Scientist: The target is prefoldin subunit beta from Methanosphaera sp.: MDIQQNVQEQLNQFQQVQQQAQSIAMQKQTVSLQINEAKKALDELSKTNDDQEVYKTAGPLLIKTTKAESEAELKDNIEMLEIRQKTIEKQEKRISSRLEELQTSLKTAMSQIQQ

The starting nanobody, numbered sequentially along its chain, is: QVQLQESGGGVVGPGGSLRLACAFSGRTSEISPMAWFRQTPGEERDFVAAINPSGTQTSYGDFVEGRFTITRDNAKNTVNLQMNFLKPEDTADYYCAARNRYSTSPEFAYWGQGTQVTVSS

Structure prediction before any mutation:
Amino acid sequence: MDIQQNVQEQLNQFQQVQQQAQSIAMQKQTVSLQINEAKKALDELSKTNDDQEVYKTAGPLLIKTTKAESEAELKDNIEMLEIRQKTIEKQEKRISSRLEELQTSLKTAMSQIQQ
Amino acid sequence: QVQLQESGGGVVGPGGSLRLACAFSGRTSEISPMAWFRQTPGEERDFVAAINPSGTQTSYGDFVEGRFTITRDNAKNTVNLQMNFLKPEDTADYYCAARNRYSTSPEFAYWGQGTQVTVSS
Repeated sequence: MDIQQNVQEQLNQFQQVQQQAQSIAMQKQTVSLQINEAKKALDELSKTNDDQEVYKTAGPLLIKTTKAESEAELKDNIEMLEIRQKTIEKQEKRISSRLEELQTSLKTAMSQIQQ
Repeated sequence: QVQLQESGGGVVGPGGSLRLACAFSGRTSEISPMAWFRQTPGEERDFVAAINPSGTQTSYGDFVEGRFTITRDNAKNTVNLQMNFLKPEDTADYYCAARNRYSTSPEFAYWGQGTQVTVSS
């Protein structure tokens, strides 16, 4: 087998996994921001009176709702986002391990060329 | 207190289908997302699927690959997992779980006893 061709193949795999790592990092950042925004909204809502008027957007409309309904919706959203966050973190760990394996293999293959 | 009871496990051949059900009762107002997990002996539990209280948002583990569908029927107090195109790797104990709506912990607080799914050739 051609050792230089093996190096090129491992380099291509490394670059592909690197792109996947960037995509996962962007998804992780987006989910984290969404969680923080929802928690901030829930925190502000907790400072209001139980009978205070609360409005939500529905496209171009503002629709009156209740504090209780808004709290339930925000809590639901946070909980589902937290589940998604754990899934993304698991994927991120797998991709990081894959990168470390490919980096080690690439170093070994390159050292064989330079002997 | 919240009680969860799984059913619908069994033995099927590769490519087969099973439908798991989880009946929940007790203080159901404390329940928020419900989920399915699975476990093989000696391994940590794997996340399978989750569904929010209204049934409008779902999440799936990466190994599901579009083969499973989680649904929720609040009128019957059940959560179901439709499992299609089953593989031997899907053999496990399947657990229904629920998170406490009023807890600040992201951990699932309520668990059923599990139902066995076996996929054999």

All structures and binding effects here are computed, and none has been tested experimentally.

The first design changes the binder's S to G at position 32 in CDR1 and N to S at position 52 in CDR2. S32 hydrogen-bonds to target D76 and E79, and N52 rests against target M80. What happens?

Colleague: The pair is computed to be favorable and becomes the working design. G32 has no stable contact, S52 still meets M80, and binder E44 gains a salt bridge to target K90. Smaller side chains may let the loops settle better, though neither mutation can be credited alone.

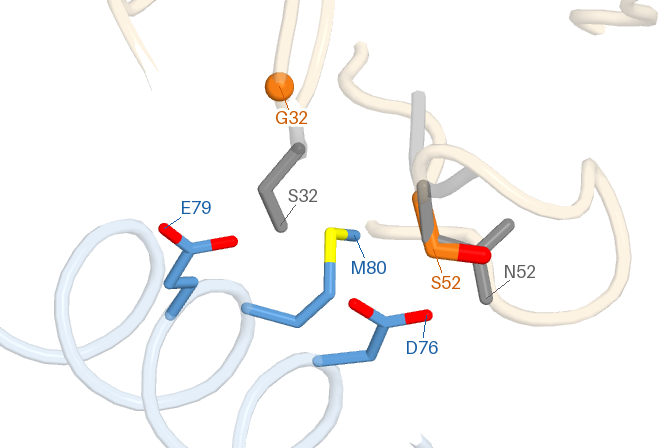
S to G at position 32 and N to S at position 52, with old side chains gray, new ones orange, and target D76, E79 and M80 blue. These views use one predicted model apiece and draw its polar contacts as dashes; the text goes by what most predictions agree on, which may be fewer bonds.

Scientist: What about I to W at position 51 in CDR2 with P to Q at position 106 in CDR3? The old residues only graze target M80 and K86, respectively.

Colleague: That design is predicted to bind more weakly and is dropped. Both new residues stay marginal, while binder R99 loses its salt bridge to target E82 and binder P33 leaves target I83. The harm may be indirect.

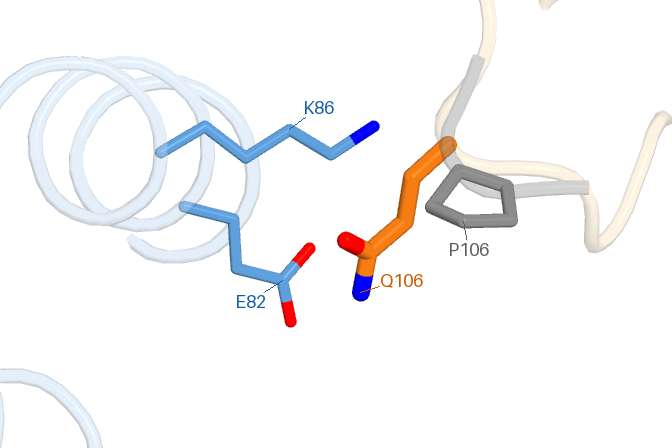
P to Q at position 106, with target E82 and K86.

Scientist: Take P to G at position 53 in CDR2 and R to L at position 99 in CDR3. P53 lies against target D76, while R99 pairs with target E82 and touches I83.

Colleague: The combination is computed to be unfavorable. L99 keeps I83 but cannot form a salt bridge, G53 only brushes the target, and binder R101 loses its bridge to D76. Lost charge pairing is a plausible cause.

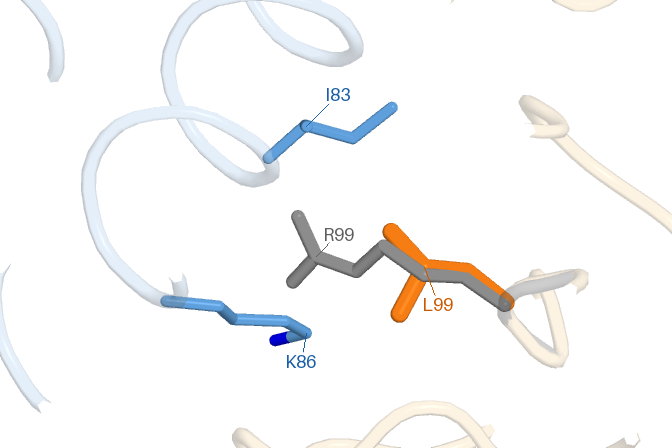
R to L at position 99, with the old binder overlaid on the new pose near target I83 and K86.

Scientist: And S to Q at position 59 in CDR2 with F to Y at position 108 in CDR3? S59 skims target M80 and R84, and F108 sits against target I83.

Colleague: Weaker binding is predicted. Q59 packs against all three, but Y108 hardly reaches I83, and the framework loses contacts with target T87 and R94. The added hydroxyl may suit that hydrophobic spot poorly.

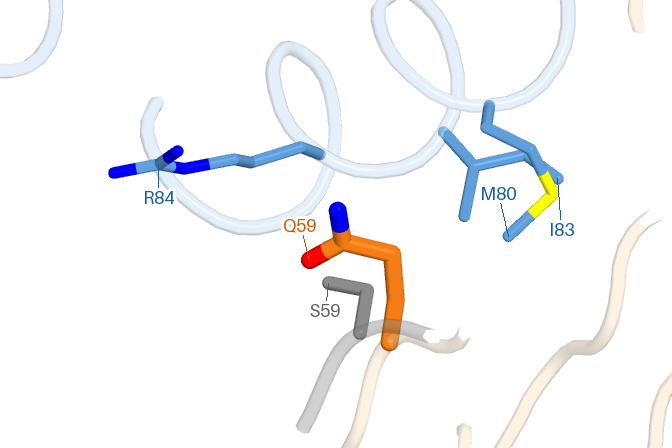
S to Q at position 59, with target M80, I83 and R84.

Scientist: What does P to G at position 53 do alone, given the proline's contact with target D76?

Colleague: It is computed to be unfavorable, so the proline stays. G53 makes only a glancing contact, and binder R101 again loses its bridge to D76. In this background, glycine may loosen the loop without gaining a bond.

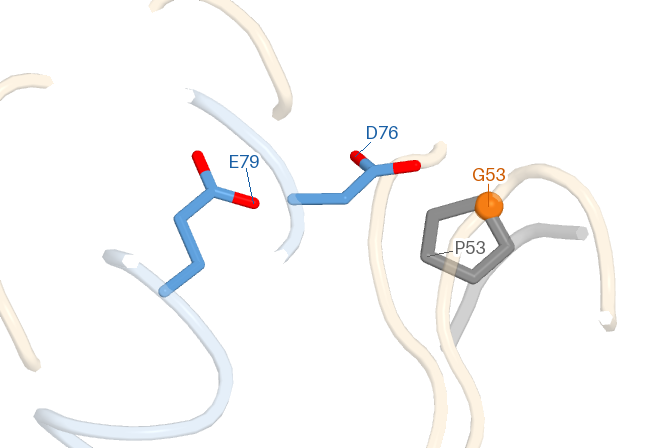
P to G at position 53, with target D76 and E79.

Scientist: How about P to A at position 33 in CDR1? This proline contacts target E79, M80 and I83.

Colleague: The design is predicted to bind more tightly and becomes the working design. A33 packs against E79 and hydrogen-bonds to it through the backbone, probably using the amide hydrogen that proline lacks. Binder S54 gains a backbone bond to target D76, and binder R99 a salt bridge to E79.

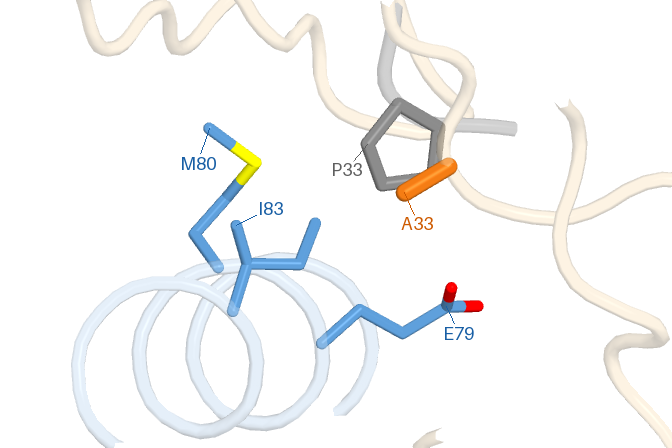
P to A at position 33, with target E79, M80 and I83.

Scientist: Next come G to Y at position 32 and E to Y at position 107 in CDR3. G32 grazes target E79, and E107 forms a salt bridge with target K86.

Colleague: This is computed to be strongly unfavorable. The binder cannot be placed reliably, so its new contacts are unknown. Crowding at position 32 or loss of the charge pair could be responsible.

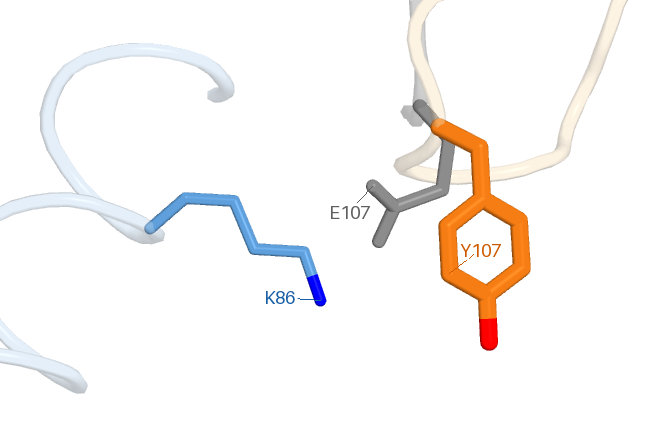
E to Y at position 107, with the variant overlaid on the earlier pose near target K86.

Scientist: What of T to V at position 58 in CDR2 and F to W at position 108? T58 brushes target M80, while F108 leans on target I83.

Colleague: The pair is predicted to bind more weakly. V58 and W108 keep those contacts, but binder S52 loses its packing against target D76, and S54 its hydrogen bonds there. The larger ring might shift the binder.

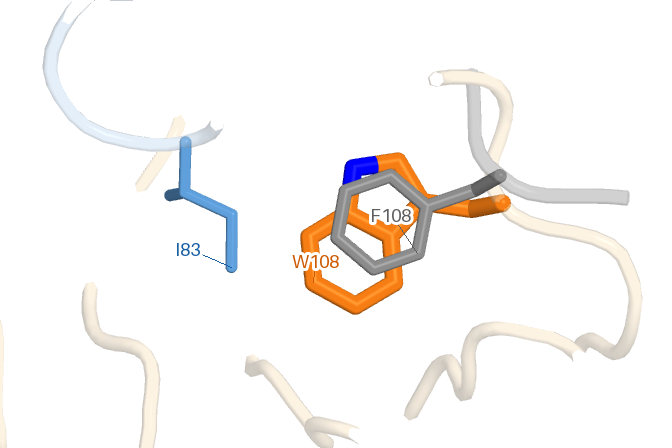
F to W at position 108, with target I83.

Scientist: And E to D at position 30, a CDR1 residue with no lasting target contact?

Colleague: Predicted binding is essentially unchanged, and the working design keeps E30. D30 also stays clear of the target, which probably explains why shortening the acid matters little.

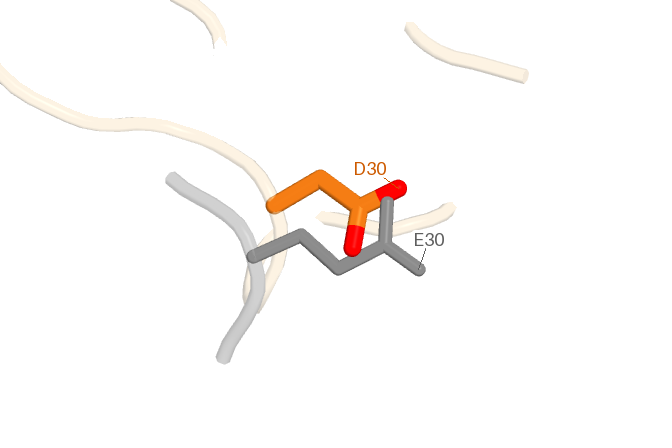
E to D at position 30, with no target residue close enough to show.

Scientist: Consider R to K at position 99 with F to V at position 108. Both old residues touch target I83, and R99 bridges to target E79 and E82.

Colleague: Much weaker binding is predicted, with no dependable pose. Lysine keeps the charge but lacks arginine's broad bonding group, and valine has less reach than phenylalanine. Either could matter.

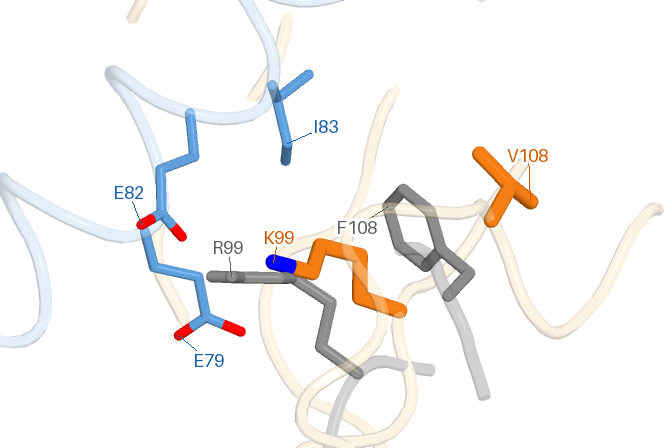
R to K at position 99 and F to V at position 108, with target E79, E82 and I83.

Scientist: What about P to I at position 53 and P to L at position 106? P53 now rests on target D76 and E79, and P106 on target E82 and K86.

Colleague: They are computed to be unfavorable together. I53 loses steady contact, L106 keeps only E82, and binder A33, R45 and S54 lose backbone bonds to the target. The loops may be changing shape.

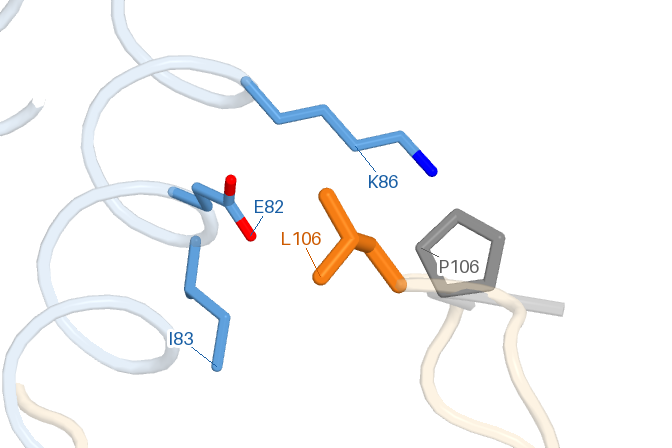
P to L at position 106, with the old binder overlaid on the new pose near target E82, I83 and K86.

Scientist: And I to V at position 31 in CDR1 with N to D at position 100 in CDR3? Neither old residue consistently touches the target.

Colleague: The computed effect is neutral, and neither is kept. The replacements also make no stable contact, so the interface probably feels little difference.

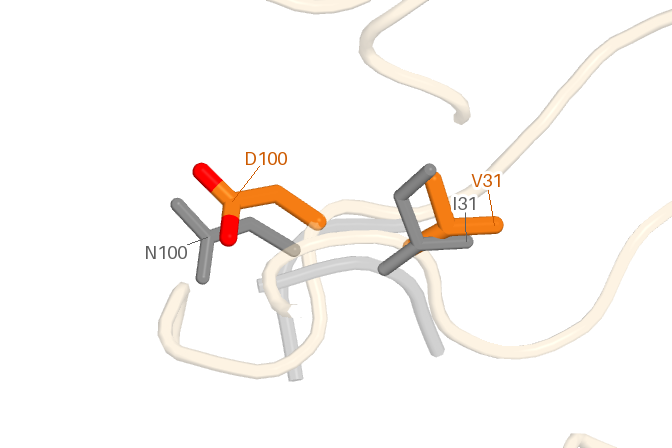
I to V at position 31 and N to D at position 100, with no target residue close enough to show.

Scientist: What does R to L at position 99 do alone? The arginine packs against target E79 and I83 and pairs with E79 and E82.

Colleague: It is predicted to bind more weakly. Leucine preserves the packing but loses the salt bridges, and binder A33 stops packing against E79. This suggests that hydrophobic contact cannot replace the charge here.

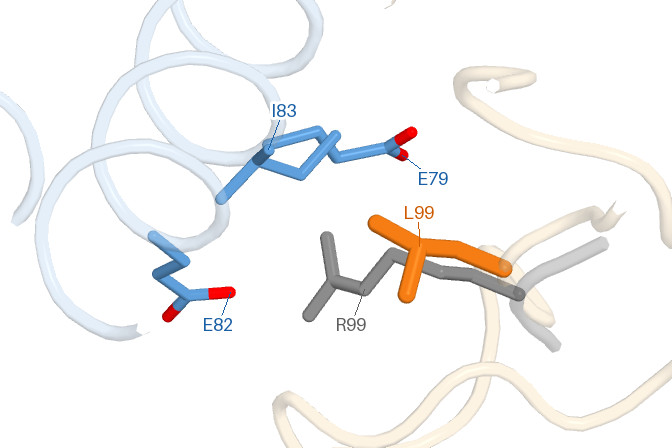
R to L at position 99, with target E79, E82 and I83.

Scientist: Take S to N at position 52 and Q to M at position 57, both in CDR2. S52 hydrogen-bonds to target D76, Q57 to target N77, and both touch target M80.

Colleague: That is computed to be unfavorable. Both replacements keep M80, but those hydrogen bonds vanish, as do binder S54's bonds to D76. This patch seems to need well-placed polar groups.

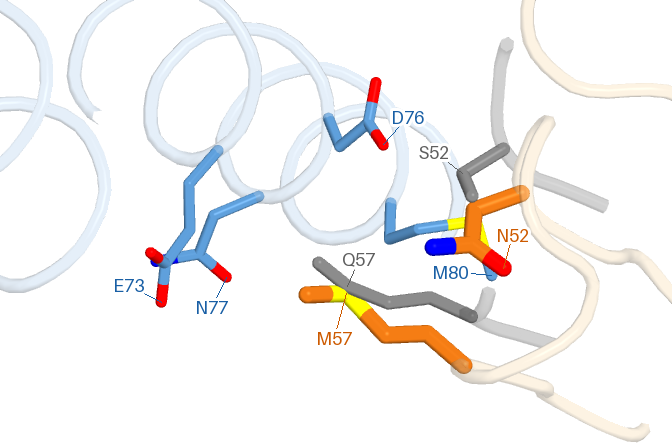
S to N at position 52 and Q to M at position 57, with target E73, D76, N77 and M80.

Scientist: How about A to K at position 33 with S to F at position 52? A33 bonds to target E79, and S52 fits against target D76 and M80.

Colleague: The design is predicted to bind far more weakly, and no trustworthy arrangement emerges. Large side chains may not fit where these loops approach the target helix, even with lysine near an acid.

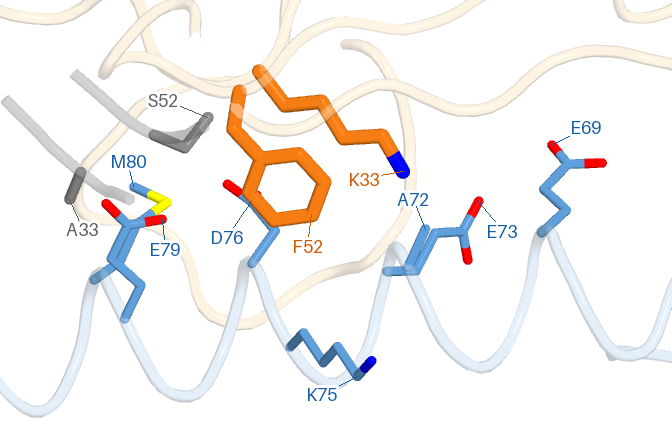
A to K at position 33 and S to F at position 52, with target residues including D76, E79 and M80.

Scientist: And P to G at position 53 with Y to S at position 102 in CDR3? P53 contacts target D76 and E79, while Y102 has no steady partner.

Colleague: This is computed to be favorable and becomes the working design. G53 forms a backbone hydrogen bond to D76. Binder R101 gains packing against target K75 and a bridge to E79, while binder R99 loses its E79 bridge and I83 contact. Glycine alone is unfavorable in the earlier background, so the difference may come from A33, S102 or both.

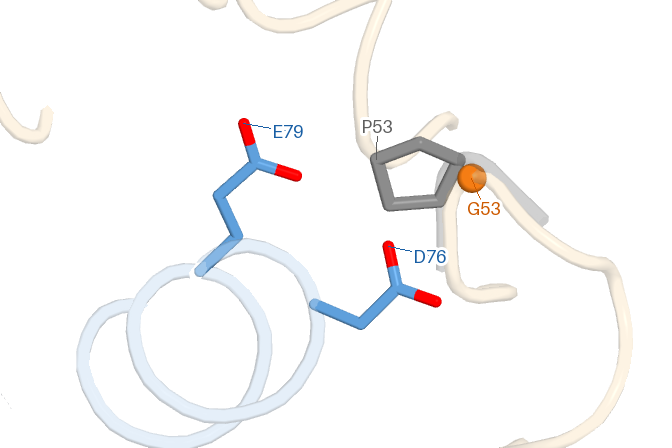
P to G at position 53, with target D76 and E79.

Scientist: What about G to S at position 32 and S to N at position 52, restoring the starting residues? G32 skims target E79, and S52 lies against target D76 and M80.

Colleague: Weaker binding is predicted. S32 gains a hydrogen bond to E79, and salt bridges form elsewhere, but N52 keeps only M80 and binder S54 loses its bonds to D76. Both designs that restore N52 show that loss, suggesting asparagine disturbs the loop's fit.

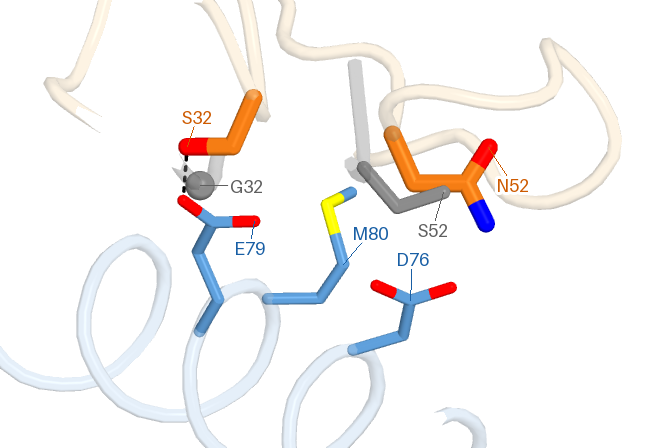
G to S at position 32 and S to N at position 52, with target D76, E79 and M80.

Scientist: And R to E at position 101 in CDR3? The arginine touches target K75 and bridges to target D76 and E79.

Colleague: The mutation is computed to be strongly unfavorable and is discarded. E101 merely grazes E79, and the bridges are gone. An acid facing these acids is probably repelled.

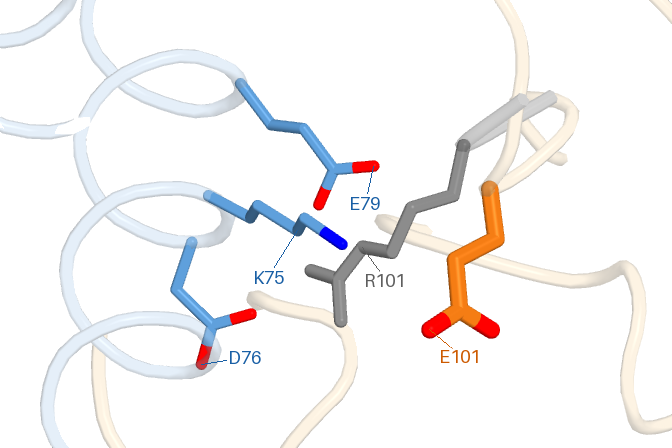
R to E at position 101, with target K75, D76 and E79.

Scientist: Which design is best overall?

Colleague: It carries S to G at position 32, P to A at 33, N to S at 52, P to G at 53 and Y to S at 102. It is predicted to bind much more tightly than the start, with moderate confidence in the modeled interface.

Its sequence is: QVQLQESGGGVVGPGGSLRLACAFSGRTSEIGAMAWFRQTPGEERDFVAAISGSGTQTSYGDFVEGRFTITRDNAKNTVNLQMNFLKPEDTADYYCAARNRSSTSPEFAYWGQGTQVTVSS

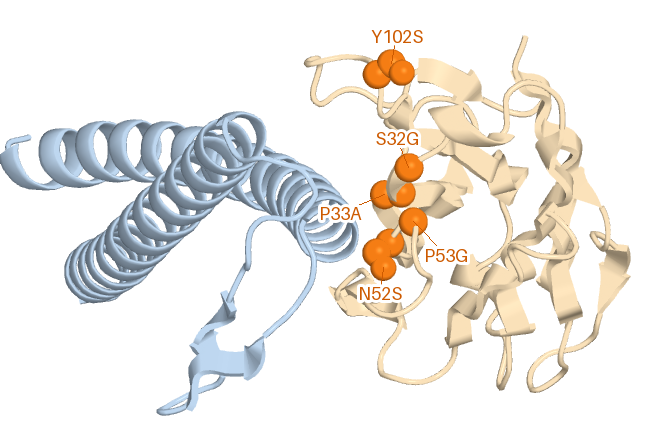
The final complex, with the target pale blue, the binder pale orange and side chains that differ from the start as orange spheres.

Scientist: What does this target want from a binder?

Colleague: The predictions favor matching charges along its helix: binder R101 against target D76 and E79, R99 against target E82, and E107 against target K86. Hydrophobic binder residues F47, A50 and F108 cover target I83, while binder Q57 offers a polar group to target N77.

They also favor small residues at binder positions 32, 33 and 52, with backbone bonds from A33 to target E79 and from G53 and S54 to target D76. G53 is favored only alongside A33 and S102. They argue against bulk in these close-fitting loops, removing or reversing the arginine charges, and probably replacing F108, although that residue is never changed alone.